# Fitting a minibinder to an archaeal HPt domain

The binder covers a surface formed by two helices of an archaeal HPt domain-containing protein. Phenylalanine, valine, leucine and methionine make a hydrophobic patch there, bordered by glutamates, lysines and a histidine. The 79-residue minibinder meets it mainly with its third helix and the preceding loop.

Target sequence: MSDEFIKVSTQEINEEIALIKKILESCNTDSDISKNSQDIEGHIHKIKGLAPMMGKPGIGEIAALNDTLLNHIMEGQNMEGILTILTESTVFMTNSMNGHEQNTNELKQKMETNYSKYLD

Starting binder: DRELTEEEREEAREVVEQLMEILEEAEESGGIYDEERARELMDELKELIGMPDLPIAEDQLSLIRLFIRYFRKEGVVPQ

Here is the predicted structure of the unmutated complex.
Amino acid sequence: MSDEFIKVSTQEINEEIALIKKILESCNTDSDISKNSQDIEGHIHKIKGLAPMMGKPGIGEIAALNDTLLNHIMEGQNMEGILTILTESTVFMTNSMNGHEQNTNELKQKMETNYSKYLD
Amino acid sequence: DRELTEEEREEAREVVEQLMEILEEAEESGGIYDEERARELMDELKELIGMPDLPIAEDQLSLIRLFIRYFRKEGVVPQ
């Protein structure tokens, strides 16, 4: 596989993560997530599409769950704790992209436990 | 990593230009585009870069943007 293609793909994912972090820095409450949900979802959706092919299936799984929750939020659902969950998700993604082993199942189970009626 | 021949670069340019048109259509329509044509074009690019088994994710638009960015960086299409 082309090393340069991999580098471009990695740069794209990292840029999307950084944009999410910037939005989250401006959020103080869960309702701020609702206000920004379309923008956050756009970045999450791109990460979901790229991460698995870059050998980061854990990022892909977390992004898929985030995307599902954000779609429900855009439809008007309330999600208590969502600011914390999205913050933890971006930390997970950042550490994983930097080569640090992350416990995908722990974060996945937390979301499934907290938001089971929105997730399958 | 091998470099593309001039013939391969011209082939890639033609394909990427069509993907640019598809991306523009999708952005103007809010996500509607010829998905089968996009897949065929991306399959051609996968062959050209030596990655025929690269999976196409559910969000094809992310991979389209990635190919465009990559070939711009490689000088195959203008910035």

All structures and binding changes here are computed rather than measured. Each variant makes replacements in the binder and is compared with the working design, the best so far.

## 1. Position 73

The first replacement is K to Y at position 73, in helix 3, where lysine forms a salt bridge with target E4. For this variant, we'd expect binding to be much weaker than the working design's. No reliable bound arrangement emerges, so the lost charge pair is only a possible explanation.

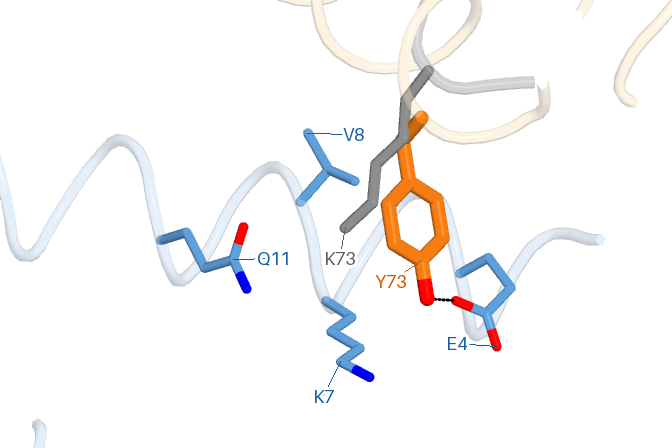
K to Y at position 73, with the old side chain gray, the new one orange, and target E4, K7, V8 and Q11 blue. Only one of the repeated predictions is pictured each time, with dashes for its possible hydrogen bonds; the discussion ignores those that don't recur across predictions.

## 2. Position 57

A to P at position 57 changes a loop residue resting on target G49. What it does, in the prediction, is boost binding. Proline keeps the same contact, and its ring may help by holding the loop in a suitable shape. The replacement is carried forward.

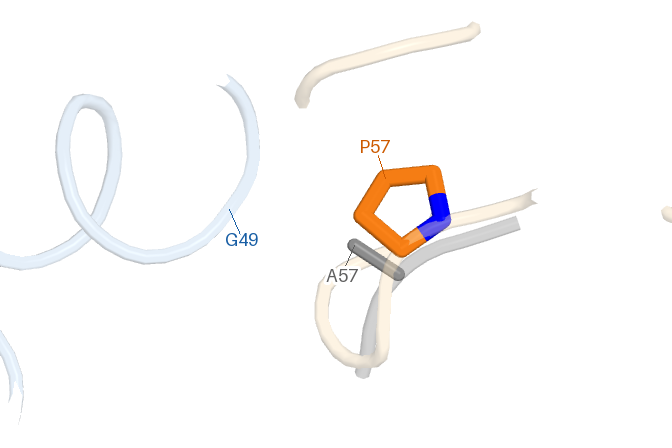
A to P at position 57, beside target G49.

## 3. Positions 1, 70 and 73

This variant combines D to L at position 1, Y to R at position 70 and K to V at position 73. In the working design, the aspartate grazes target S2, the tyrosine covers target M1, E4, F5 and V8, and the lysine now just brushes target V8 and Q11.

Together they yield a far looser predicted binder, with no dependable placement on the target. Arginine may be poorly suited to the hydrophobic patch, but the three effects cannot be separated here.

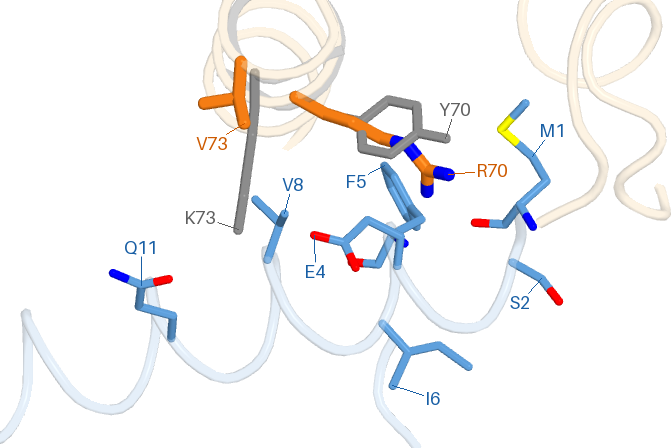
Y to R at position 70 and K to V at position 73, laid onto the earlier design's pose near target E4, F5, V8 and Q11.

## 4. Position 62

S to Y at position 62 replaces a small helix 3 residue touching target L50. This variant is predicted to be a much weaker binder. Tyrosine lies against target H45 and K46 instead, while binder P57 gains contact with target M53. The ring is probably too bulky for the space beside L50.

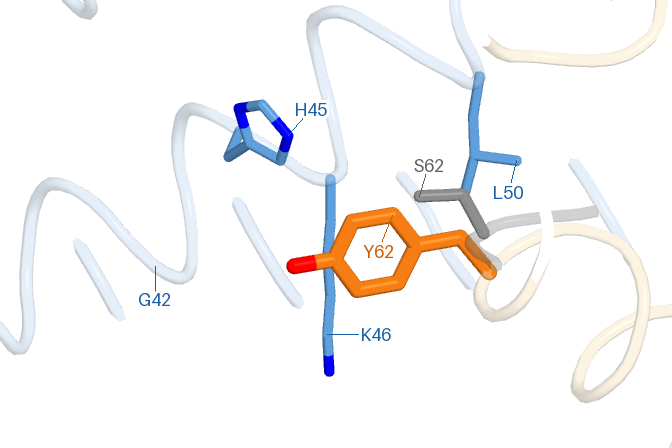
S to Y at position 62, with target G42, H45, K46 and L50.

## 5. Position 70

Y to V at position 70 removes the ring that covers target M1, E4, F5 and V8. We'd expect binding on par with the working design's. Valine retains F5 and V8, and the binder's first two residues gain hydrogen bonds to the target's N-terminus. A small hydrophobic side chain appears sufficient, though the working design keeps tyrosine.

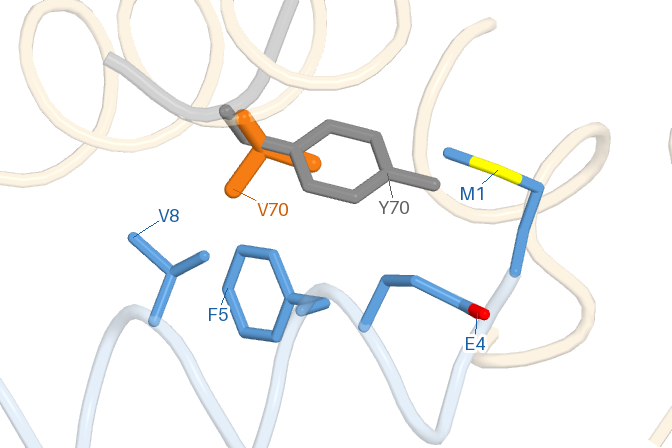
Y to V at position 70, with target M1, E4, F5 and V8.

## 6. Position 58

E to Q at position 58 neutralizes a loop residue with no lasting target contact in the working design. Its computed effect is to leave binding about as it was. Glutamine finds no steady partner either, suggesting that this charge matters little, and it is not adopted.

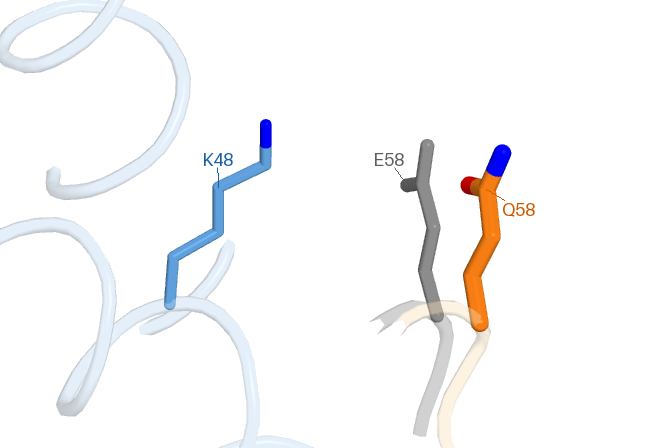
E to Q at position 58, with target K48.

## 7. Position 49

I to Y at position 49 alters a helix 2 residue nestled against target M1 and F5. The replacement yields a much looser binder in the prediction. The complex cannot be modelled with confidence, but a larger, more polar side chain may fit badly beside F5.

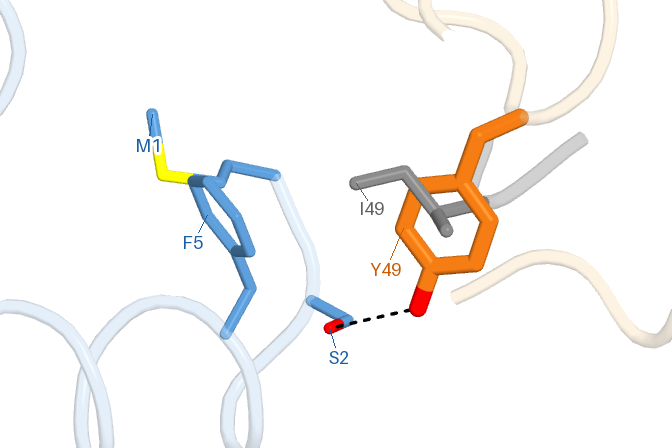
I to Y at position 49, with target M1, S2 and F5.

## 8. Position 1

D to L at position 1 now comes alone, at the chain end that lightly touches target S2. This variant is expected to be a weaker binder. Leucine makes fuller contact with S2, so the contacts do not readily explain the loss.

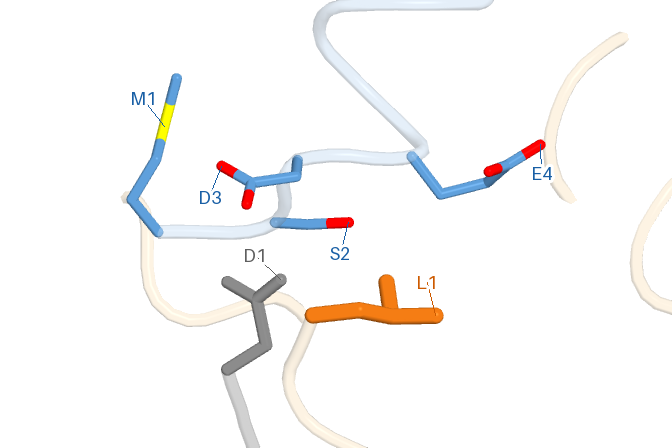
D to L at position 1, with target M1, S2, D3 and E4.

## 9. Positions 66, 67 and 69

Helix 3 receives L to R at position 66, F to V at position 67 and R to N at position 69. The leucine sits on target F5, V8 and S9, and the phenylalanine on F5. The arginine touches target V8 and forms salt bridges with target E12 and E15.

For this combination, we'd expect far weaker binding. No trustworthy bound structure results. Charge in the hydrophobic patch, reduced cover of F5 and lost salt bridges could each contribute.

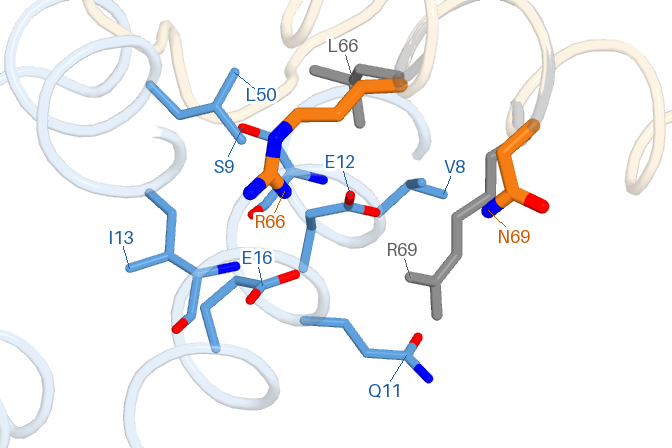
L to R at position 66 and R to N at position 69, laid onto the earlier design's pose near target V8, S9, E12 and L50.

## 10. Position 63

L to F at position 63 enlarges a helix 3 residue lying against target M53. What this does, as modelled, is reduce binding. Phenylalanine reaches target F5 as well as M53, but its rigid ring may crowd a space that leucine fills comfortably.

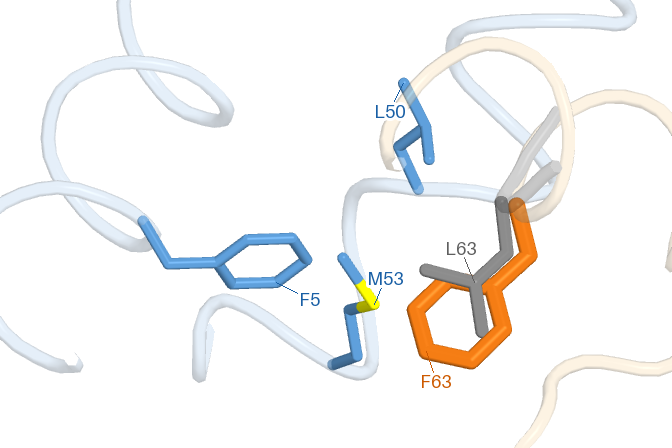
L to F at position 63, with target F5, L50 and M53.

## 11. Position 62

S to A at position 62 removes the hydroxyl from the residue beside target L50. It yields a binder predicted to be roughly equivalent to the working design. Alanine touches target G49 and L50, and the hydroxyl seems dispensable. The working design stays unchanged.

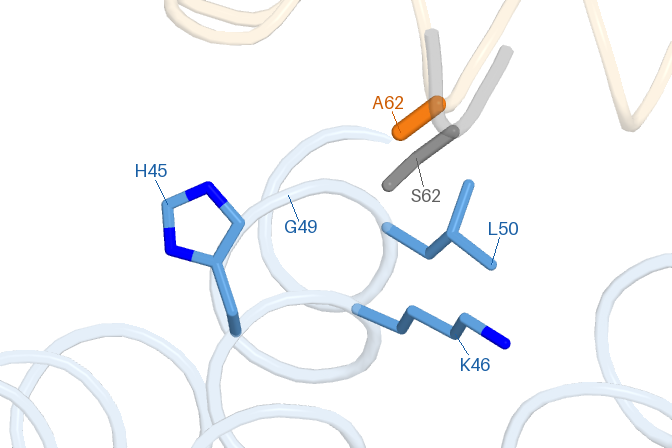
S to A at position 62, with target H45, K46, G49 and L50.

## 12. Positions 37, 62 and 70

This variant joins R to K at position 37, S to I at position 62 and Y to V at position 70. The arginine, in helix 2, has no stable target partner. The serine touches target L50, and the tyrosine target M1, E4, F5 and V8.

The combination is a much stronger predicted binder, and all three replacements are carried forward. Binder K37 stays out of steady contact, I62 spans target H45 and L50, and V70 keeps target F5 and V8. Binder D1 gains hydrogen bonds to target S2 and the backbone of D3. Better filling at position 62 is a plausible reason, since the valine alone changes little, but no variant tests serine to isoleucine by itself, so the gain belongs to the set.

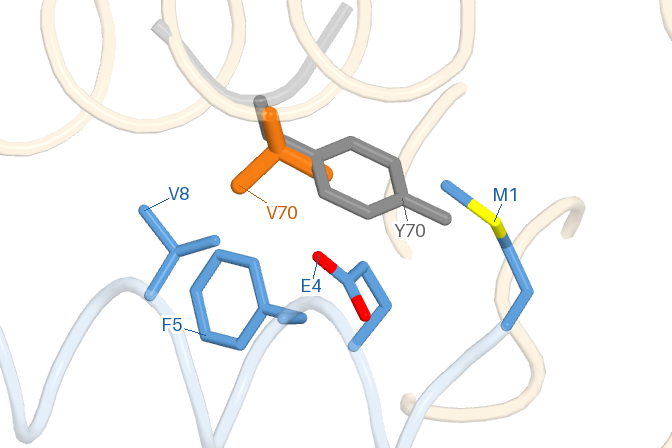
Y to V at position 70, with target M1, E4, F5 and V8.

## 13. Position 51

M to Q at position 51 changes a loop residue that lies across target S2, F5 and I6. We'd expect binding to be weaker than the working design's. Glutamine hydrogen-bonds to S2 but gives up F5 and I6, and one polar bond probably cannot repay that hydrophobic contact.

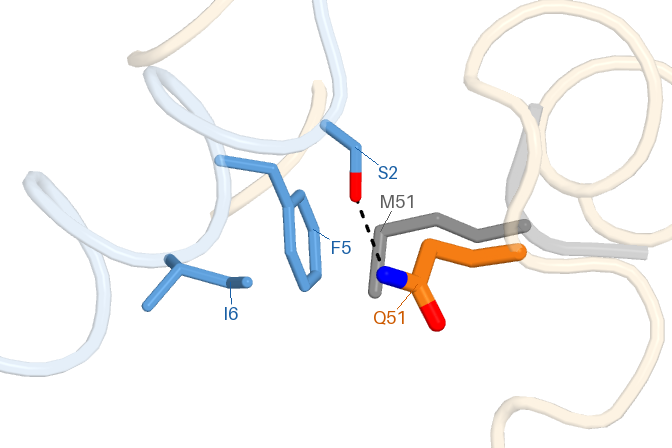
M to Q at position 51, with target S2, F5 and I6.

## 14. Position 62

I to M at position 62 replaces the branched side chain touching target H45 and L50. Its predicted effect is to reduce binding sharply. Methionine contacts target K46, G49 and L50, leaving H45, and binder R69 loses its salt bridge to target E15. Both side chains are hydrophobic, so shape likely makes the difference.

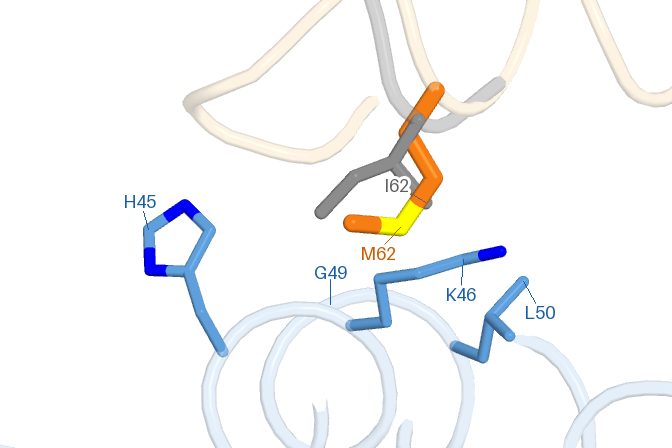
I to M at position 62, with target H45, K46, G49 and L50.

## 15. Position 66

L to F at position 66 puts a ring where leucine meets target F5, V8 and S9. It yields a far looser binder by computation.

Phenylalanine adds target E12, L50 and M53 to those contacts, and binder F71 reaches target F5. However, binder M51 and L54 lose F5, and binder P55 shifts from target M53 to P52. The ring seems to gain its contacts by displacing the loop.

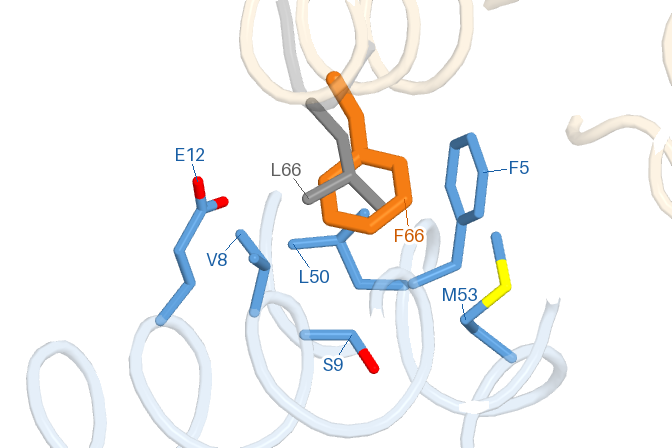
L to F at position 66, with target F5, V8, S9, E12, L50 and M53.

## 16. Positions 39, 43 and 67

Here R to E at position 39 and D to N at position 43 accompany F to M at position 67. The first two, in helix 2, have no persistent target contacts, while the phenylalanine touches target F5.

This variant is predicted to be about as effective a binder as the working design, and is not kept. Methionine still meets F5, the helix 2 positions remain unengaged, and binder D1 loses its packing against target S2. Position 67 may not need a ring, at least in this combination.

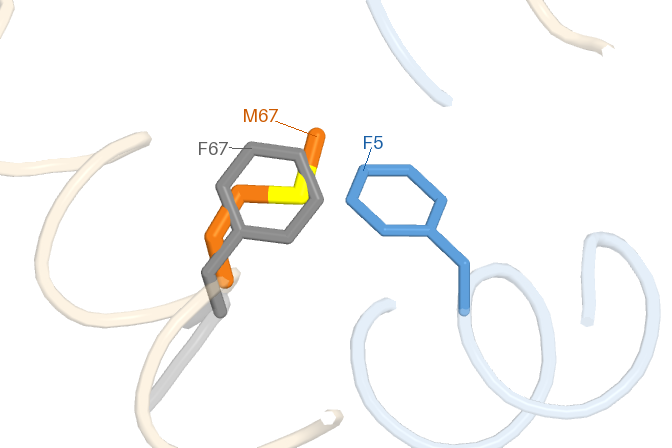
F to M at position 67, with target F5.

## What this target wants from a binder

The best design overall is variant 12, predicted to bind far more strongly than the start. It carries A to P at position 57, R to K at position 37, S to I at position 62 and Y to V at position 70.

Final binder: DRELTEEEREEAREVVEQLMEILEEAEESGGIYDEEKARELMDELKELIGMPDLPIPEDQLILIRLFIRVFRKEGVVPQ

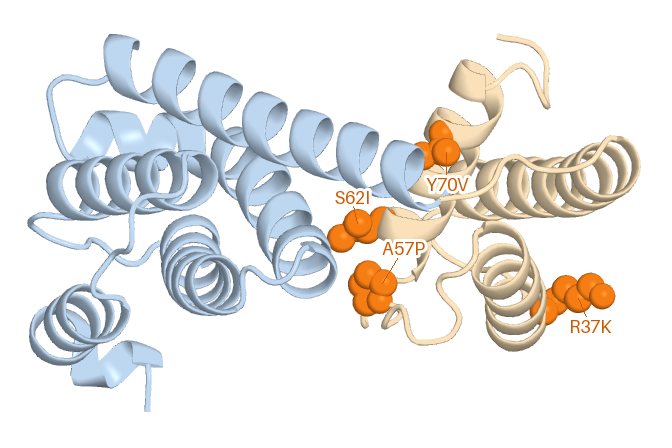
The final complex, with the target pale blue, the binder pale orange and side chains that differ from the start as orange spheres.

The predictions favor hydrophobic side chains around target F5, supplied by binder I49, M51, L54, L63, L66, F67 and V70. On the target's other helix, they favor proline at binder position 57 against G49 and M53, and isoleucine at position 62 against H45 and L50. At the polar rim, the favored design pairs binder R69 with target E12 and E15, binder K73 with target E4, and binder D1 with the target's N-terminus.

They disfavor aromatic replacements at binder positions 49, 62, 63, 66 and 73, methionine at 62, glutamine at 51 and leucine at 1. Positions 58 and 70, and perhaps 67, tolerate some change. Overall, the predictions reward a side chain that fits its space and leaves its neighbors in place, even when a larger one would touch more of the target.